Our target is a DUF4240 domain-containing protein.

Target sequence: MTATVPSEKPADDSAAGSGDELGATDPATRLTPEQFWQYVAELGGRAEPEGFAALIETLAQLRSAAICSFADHLATALYALDSRDRMAQPIRDTADGPDSPAFPLSKEVFLYARLAVVVAGRETWQRVADDPSAMAGTWDLGAEELLYVAPAAFAQRTGSDWTHRTELDHTTGSNADGWA

Starting binder, a 67-residue minibinder: SEELKELIREDFRRFLDDFFENMERLFREFLRENGPDAASVIRFFERYGSYFRLGERRREEFLRLES

The predicted pose of the binder on its target:
């Protein structure tokens, strides 16, 4: 279950007017890419439990539509990196010593490497998105918790089950063009 | 929530299936290249220590997230 469930809470949950006039922190406003990366930047480029806990607290202050938008942006960023050429790159885990051999990738480990690229921030993600060879390197492979930040914030914000289905699937192999 | 814990549990099962399948493949390849003797088995575990450390790291993360 790497994808969210199909149902989404209505973005315009009140009987108020149109959602387009709610430009600040309104429930109908989706995050811009700039806002997504600003939230990711709260992690300080590291996949640490304290950072994820702080990010969950930050996102839980947002309306549910914005929390769901964070999940959509994350899925899009991961999908963009889902390709054969990136999976073929030699990767190391920051938890290992500098003399450790390149990490043997599998589908799930590749997902963790892609999550680590997102954790490293927008500039790093963009380099890897633009050039598959930039995937070669050392990454913090303990980054899976990033997938649960939006669901955890949503539960905290609403007390309800996470049912949001992202537009793109983050699982390895889902981006068909990357594996052709 | 219970839905989040179920999601985490299912993702961990997927990781475990993937982890053991990959370990089996690596082990077979290593022994094919180095011979099936006890010294080669010891060298396999030394060579792929990082893979086992990742497995432990994921187990620790799973236990923390489910708690």
């Amino acid at each position: 279950m790497t994808a969210t469930v199909p149902s989404e809470k209505p973005a315009d949950d009140s009987a108020a007017g149109s959602g387009d006039e709610l430009g600040a922190t309104d429930p109908a406003t989706r995050l811009t890419p700039e806002q997504f990366w600003q939230y990711v930047a709260e992690l300080g480029g590291r996949a640490e439990p304290e950072g994820f806990a702080a990010l969950i607290e930050t996102l839980a202050q947002l309306r549910s539509a914005a929390i769901c938008s964070f999940a959509d942006h994350l899925a899009t960023a991961l999908y963009a990196l889902d390709s054969r050429d990136r999976m073929a790159q030699p990767i190391r885990d920051t938890a290992d010593g500098p003399d450790s051999p390149a990490f043997p990738l599998s589908k799930e480990v590749f997902l963790y490497a892609r999550l680590a690229v997102v954790v490293a921030g927008r500039e790093t993600w963009q380099r890897v998105a633009d050039d598959p060879s930039a995937m070669a390197g050392t990454w913090d492979l303990g980054a899976e918790e990033l997938l649960y930040v939006a669901p955890a914030a949503f539960a905290q914000r609403t007390g309800s089950d996470w049912t949001h289905r992202t537009e793109l699937d983050h699982t390895t192999g889902s981006n068909a063009d990357g594996w052709a | 929530s219970e839905e989040l814990k179920e999601l985490i549990r299912e993702d961990f099962r997927r990781f475990l299936d993937d982890f053991f399948e990959n370990m089996e493949r690596l082990f077979r390849e290593f022994l094919r290249e180095n011979g099936p003797d006890a010294a080669s088995v010891i060298r396999f575990f030394e060579r792929y220590g990082s893979y086992f450390r990742l497995g432990e790291r994921r187990r620790e993360e799973f236990l923390r997230l489910e708690s």

Every structure and outcome here is computed, and none rests on a binding measurement.

## Round 1

Changing the binder's glutamate 3 to alanine and arginine 47 to phenylalanine is likely a major setback. In the first helix, Ala3 still touches the target's Asp161, without the old clash of like charges. In the second, Phe47 lies on the target's Pro104, whereas arginine lay on Pro101. Nearby, the binder's Asn22 loses its hold on the target's Pro104 and Ser106. That disturbance may outweigh the charge relief, but we cannot separate the changes.

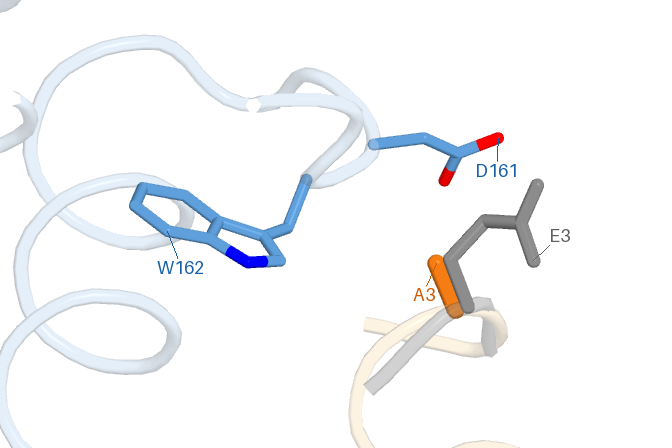
Glutamate 3 to alanine near the target's Asp161 and Trp162, with the old side chain gray, the new one orange and target residues blue. The close-ups each come from a single predicted structure, whose polar contacts are dashed; only those that persist from model to model count as bonds in the text.

## Round 2

With aspartate 18 to leucine and arginine 64 to lysine, the binder is likely far looser than its parent, still the starting design. Asp18 hydrogen-bonds to the target's Ser106 and the backbone of Glu108, which a leucine side chain cannot do. Arg64 lies against the target's Pro49 and forms a salt bridge with Glu145. The variant cannot be placed reliably, so its new contacts are unknown.

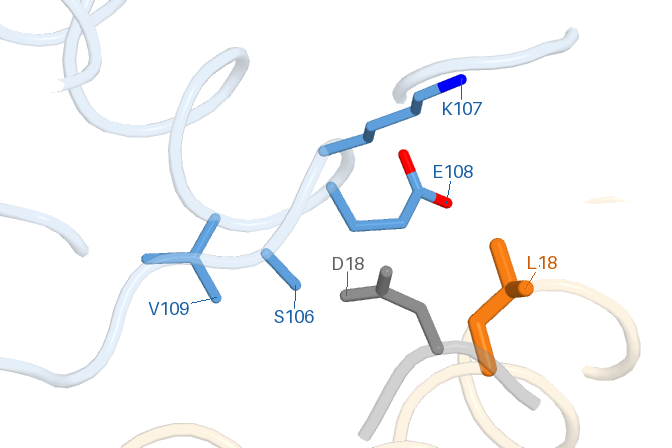
Aspartate 18 to leucine, with the target's Ser106 through Val109.

## Round 3

The variant with arginine 57 to tyrosine and arginine 64 to glutamine is predicted to underperform the parent badly. Tyr57 finds a hydrogen bond to the target's Glu144 but gives up salt bridges to Asp93 and Asp140. Gln64 makes no lasting contact. Removing positive charges from opposite an acidic surface is a plausible cause.

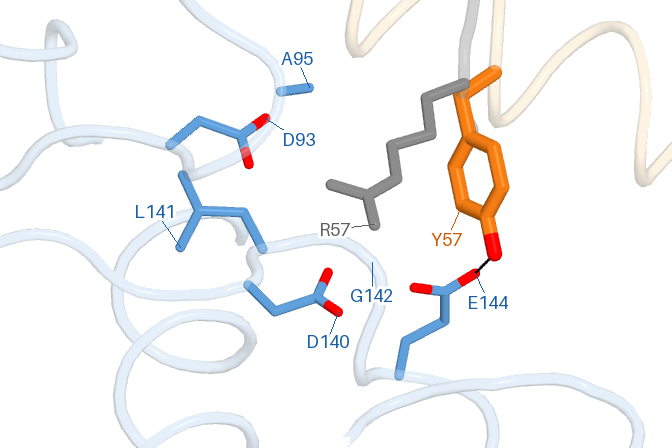
Arginine 57 to tyrosine, with the target's Asp93, Asp140, Gly142 and Glu144.

## Round 4

In the modelled complex, the variant with leucine 7 to arginine and glycine 49 to serine binds more favorably than the parent. Leu7 rested on the target's Tyr148, while Arg7 only brushes that ring and neighbors such as Trp162. The binder's Glu3 gains a hydrogen bond to the backbone of the target's Trp162. Position 49 has no steady contact either way, though serine may stiffen the helix relative to glycine. The contacts explain little here. Both changes go into the new parent.

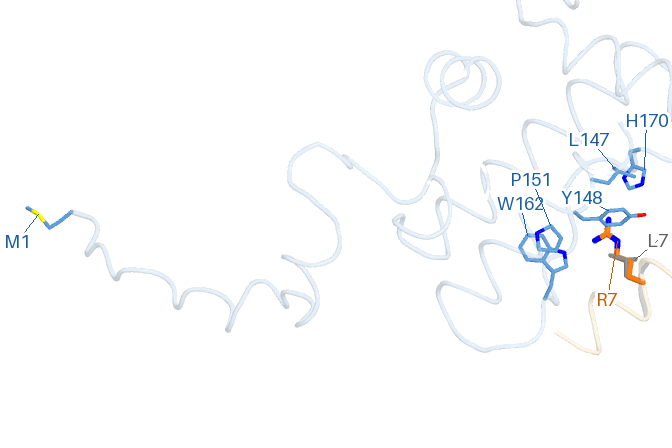
Leucine 7 to arginine, with the target's Leu147, Tyr148, Pro151, Trp162 and His170.

## Round 5

We can expect glutamate 3 to aspartate with aspartate 18 to glutamine to weaken binding. The shorter Asp3 remains near the like-charged Asp161 of the target and loses contact with Trp162. Gln18 preserves the hydrogen bonds to the target's Ser106 and the backbone of Lys107 and Glu108. Aspartate's charge may suit that backbone better, or the cost may lie at position 3.

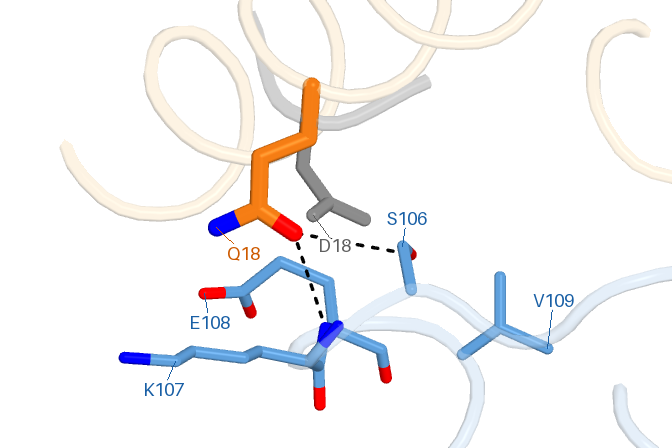
Aspartate 18 to glutamine, with the target's Ser106, Lys107 and Glu108.

## Round 6

Introduced into the parent, isoleucine 8 to leucine and asparagine 22 to valine produce a predicted loss in binding. Leu8 sits on the target's Tyr148 just as isoleucine did. Val22 shifts from the target's Ser106 to Pro104, and the binder's Asp18 loses its bond to the backbone of the target's Glu108. This stretch of the target may prefer a polar partner.

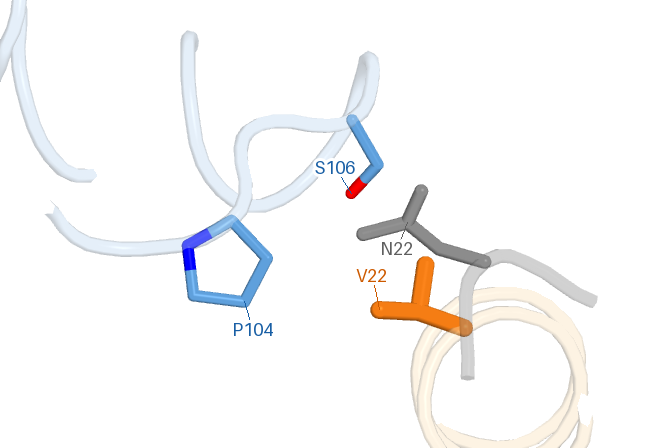
Asparagine 22 to valine, with the target's Pro104 and Ser106.

## Round 7

Methionine 23 to isoleucine together with glutamate 61 to arginine is likely an improvement. Position 23 stays out of the interface. Glu61 sat close to the target's Glu144 and Glu145, negative against negative. Arg61 instead forms a salt bridge with Glu144, lies against Gly142 and hydrogen-bonds to the backbone of Leu141. Turning repulsion into attraction is the natural reading, although Ile23 could contribute through the binder's own fold. We carry both forward.

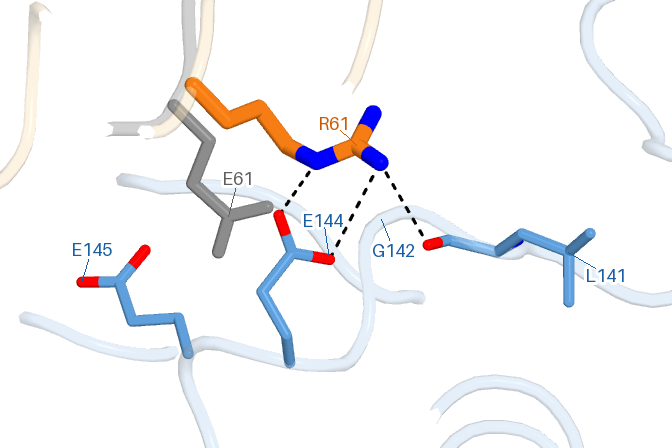
Glutamate 61 to arginine, with the target's Leu141, Gly142, Glu144 and Glu145.

## Round 8

Take arginine 7 back to leucine and isoleucine 8 to alanine, and the binder is likely much looser than the parent. Leu7 settles on the target's Tyr148 again, but Ala8 hardly reaches it, and the binder's Leu4 slips off it too. Thinner hydrophobic cover over this ring could explain the drop, as could the missing arginine.

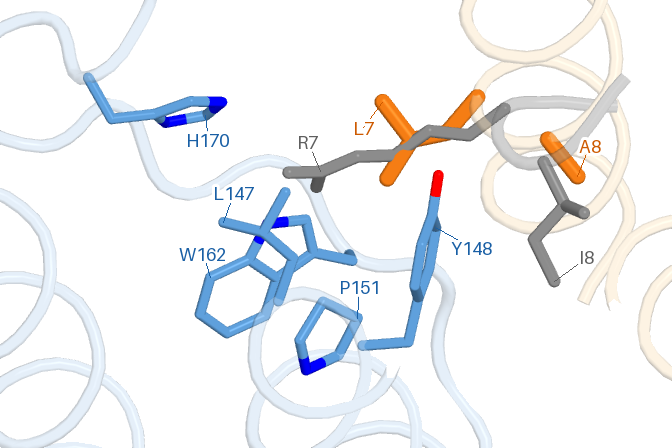
Arginine 7 to leucine and isoleucine 8 to alanine, with the target's Tyr148, Pro151 and Trp162.

## Round 9

The variant with serine 50 to alanine and tyrosine 51 to glutamate is predicted to fall far short of the parent. Both original residues lie against the target's Phe103, with Ser50 hydrogen-bonding to the backbone of Pro101 and Tyr51 to Ser106. Their replacements merely graze this loop. Alanine has no hydroxyl to offer, and a charged glutamate is probably a poor partner for the phenyl ring.

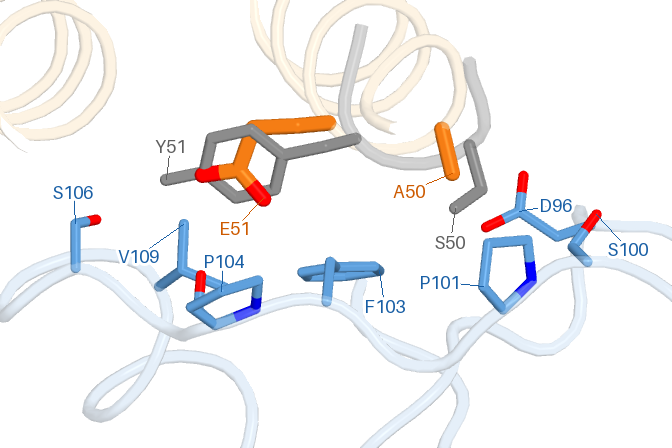
Serine 50 to alanine and tyrosine 51 to glutamate, with the target's Pro101, Phe103, Pro104 and Ser106.

## Round 10

As modelled, the variant with arginine 14 to glutamate and arginine 61 to methionine binds far less favorably than the parent. At position 14, a salt bridge with the target's Glu108 becomes a meeting of like charges. Met61 touches the target's Glu144 and Glu145 but loses the salt bridge and backbone bond that arginine made. Both changes make the binder more negative, which probably suits this surface poorly.

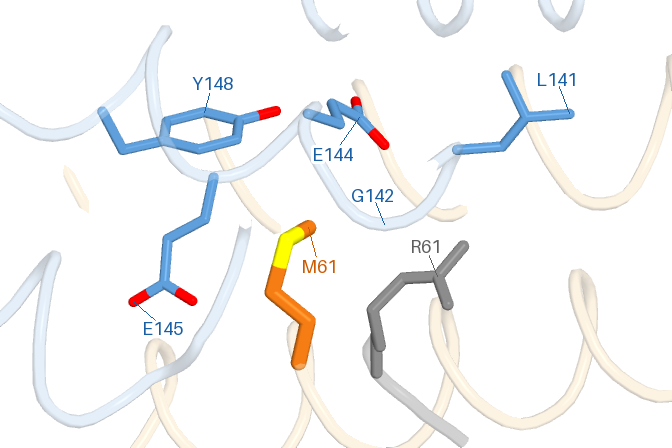
Arginine 61 to methionine, with the target's Leu141, Gly142, Glu144 and Glu145.

## Round 11

There is reason to expect that leucine 54 to histidine with arginine 61 to glutamine leaves binding about where it was. His54 keeps contact with the target's Phe103 and Leu141, though not Val109. Gln61 gives up the Glu144 salt bridge but hydrogen-bonds to the backbone of the target's Gly142. A neutral polar residue may therefore suffice at 61, unless the histidine is compensating. The parent stays.

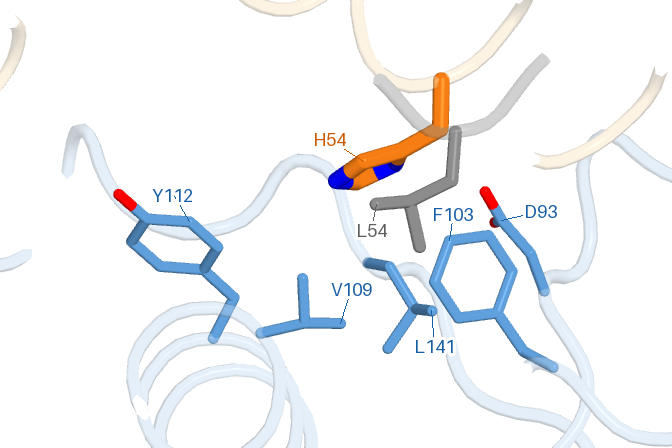
Leucine 54 to histidine, with the target's Phe103, Val109 and Leu141.

## Round 12

Placed in the parent, glutamate 3 to histidine and serine 50 to isoleucine bring a large predicted loss in binding. His3 still touches the target's Asp161, without the repulsion. Ile50 reaches the target's Asp93, Phe103 and Leu141 but drops the hydrogen bond to Pro101, and the binder's Asp18 and Asn22 lose packing around the target's Ser106. The extra bulk may shift how the binder sits.

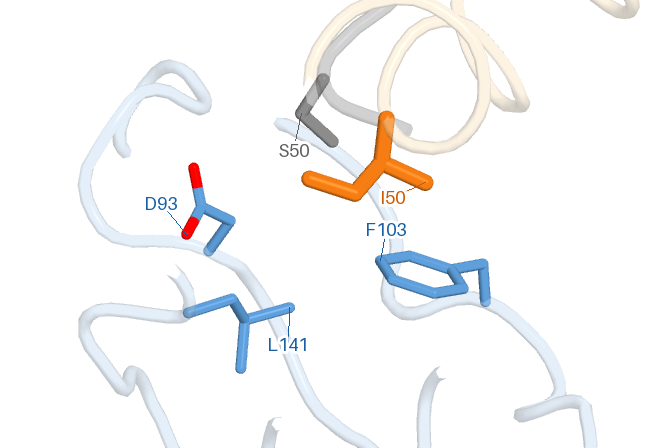
Serine 50 to isoleucine, with the old binder laid onto the new pose beside the target's Asp93, Phe103 and Leu141.

## Round 13

Arginine 61 to leucine with arginine 64 to glutamate is likely a severe setback. Leu61, like methionine earlier, lies against the target's Glu144 and Glu145 with no polar group for them. Glu64 loses both the target's Pro49 and the bridge to Glu145. Again, we can infer that this acidic patch disfavors greasy or negative partners.

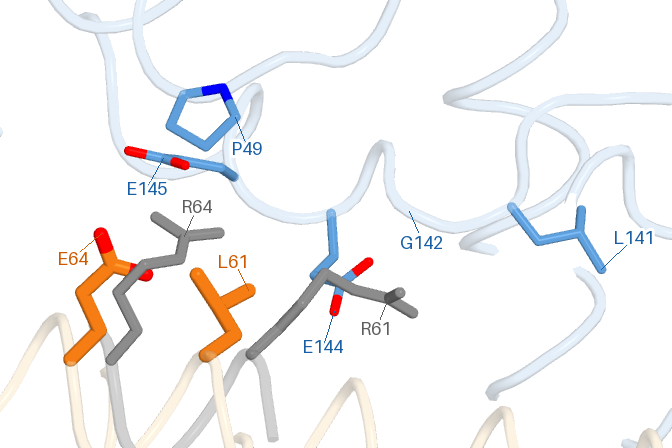
Arginine 61 to leucine and arginine 64 to glutamate, with the target's Pro49, Glu144 and Glu145.

## Round 14

With asparagine 22 to glutamine and alanine 39 to glutamate, the binder is likely tighter than the parent. Gln22 stays against the target's Ser106 and adds a hydrogen bond to the backbone of Leu105, plausibly thanks to its extra methylene. Position 39 has no steady contact before or after, though an indirect effect remains possible. Both changes join the parent.

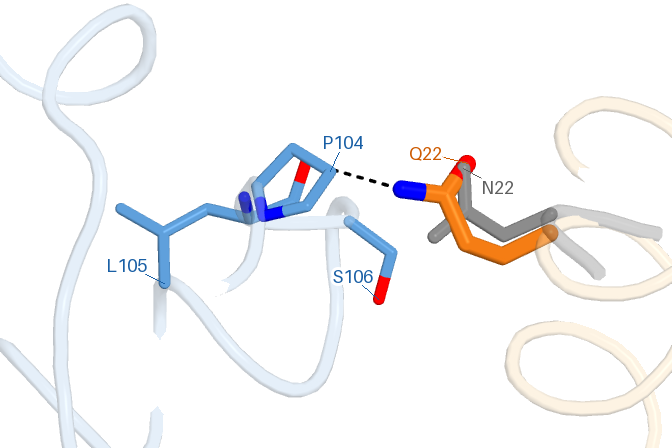
Asparagine 22 to glutamine, with the target's Pro104, Leu105 and Ser106.

## Round 15

The variant with glutamate 3 to arginine and leucine 54 to glutamate is predicted to underperform the parent. Arg3 touches the target's Asp161 but forms no salt bridge. Glu54 keeps the target's Phe103, trades Val109 for Leu141 and brings a negative charge close to Asp93. Since histidine appeared tolerable here, charge is a likelier problem than polarity alone.

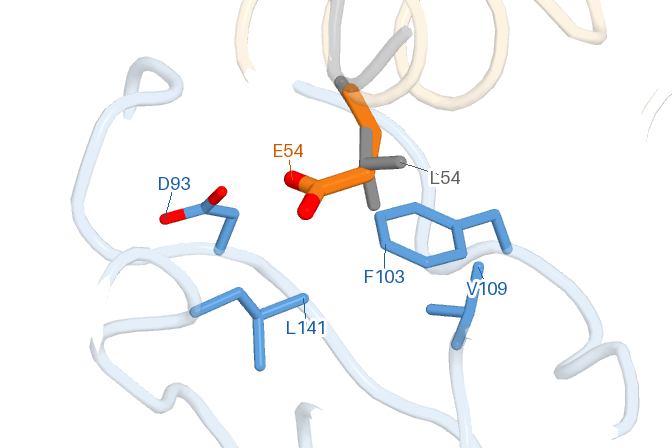
Leucine 54 to glutamate, with the target's Asp93, Phe103, Val109 and Leu141.

## Round 16

In the computed complex, the variant with tyrosine 48 to leucine and tyrosine 51 to tryptophan binds less favorably than the parent. Leu48 loses a faint contact with the target's Pro104. Trp51 spreads across the target's Phe103, Pro104, Ser106 and Val109, swapping the Ser106 hydrogen bond for one to the backbone of Pro104. Meanwhile, the binder's Asp18 and Gln22 lose their bonds to the target's backbone, so the larger ring may gain contact at its neighbors' expense.

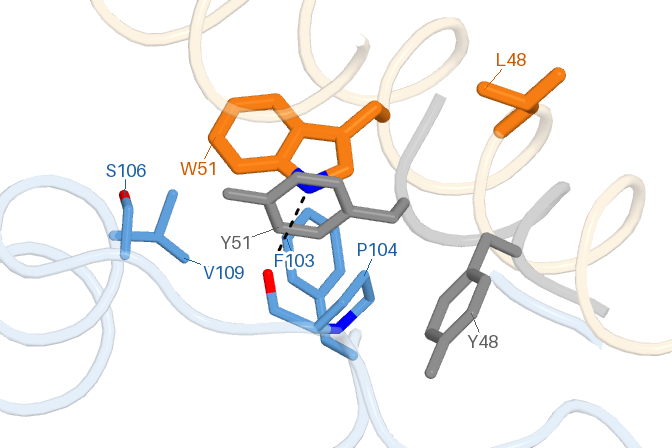
Tyrosine 48 to leucine and tyrosine 51 to tryptophan, with the target's Phe103, Pro104, Ser106 and Val109.

## Round 17

We can expect arginine 14 to lysine with arginine 57 to phenylalanine to make binding much weaker. Lys14 keeps the charge yet scarcely meets the target's Glu108. Phe57 rests on the target's Ala95 and Gly142, forfeiting salt bridges to Asp93 and Asp96, and neighboring hydrogen bonds to that loop disappear. As with tyrosine, a ring seems a poor substitute for arginine, though the lysine may share the cost.

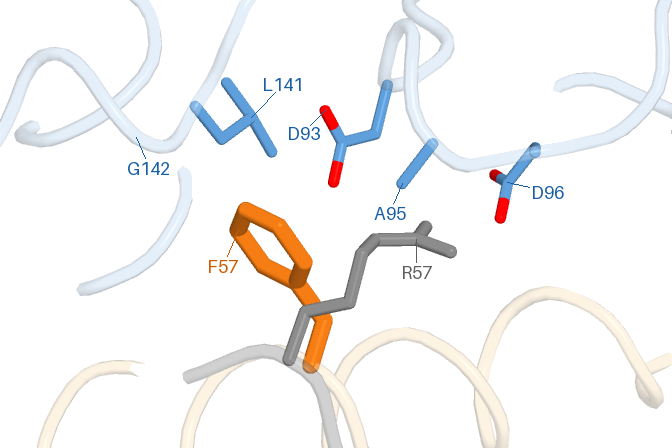
Arginine 57 to phenylalanine, with the target's Asp93, Ala95, Asp96 and Gly142.

## What the target wants

The best design comes from round 14. It carries Arg7, Gln22, Ile23, Glu39, Ser49 and Arg61, and is predicted to bind far better than the start, with a confidently modelled interface.

Final binder: SEELKERIREDFRRFLDDFFEQIERLFREFLRENGPDAESVIRFFERYSSYFRLGERRRERFLRLES

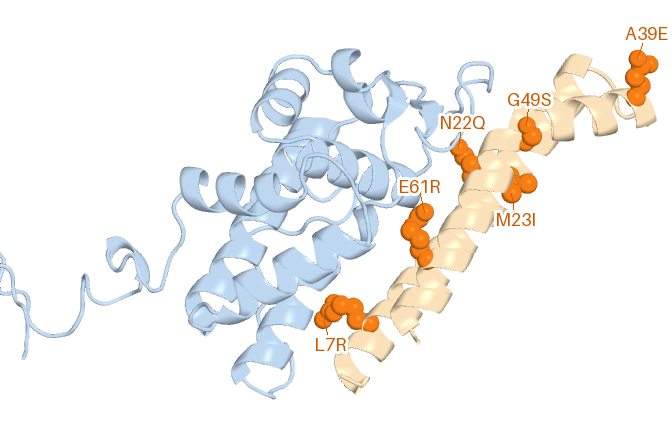
The whole final complex, with the target pale blue, the binder pale orange and side chains that differ from the start as orange spheres.

Because the changes come in pairs, each single-position lesson is an inference. The predictions favor arginines facing the target's acidic residues: binder position 14 opposite Glu108, 53 and 57 opposite Asp96 and Asp93, 58 and 61 opposite Glu144, and 64 opposite Glu145. Glutamine may serve at 61.

They favor hydrogen bonding along the target's stretch from Pro101 to Glu108, supplied by the binder's Asp18, Gln22, Ser50 and Tyr51. They also retain hydrophobic contact: the binder's Leu4, Ile8 and Leu65 join Arg7 on the target's Tyr148, Phe15 meets Tyr112, and Leu54 meets Phe103 and Val109.

In the binder, the predictions argue against negative charges at 14, 51, 54, 61 and 64, hydrophobic replacements at 18, 22, 50, 57 and 61, a smaller residue at 8 and a larger ring at 51. Even lysine is a doubtful stand-in for arginine at 14 or 64.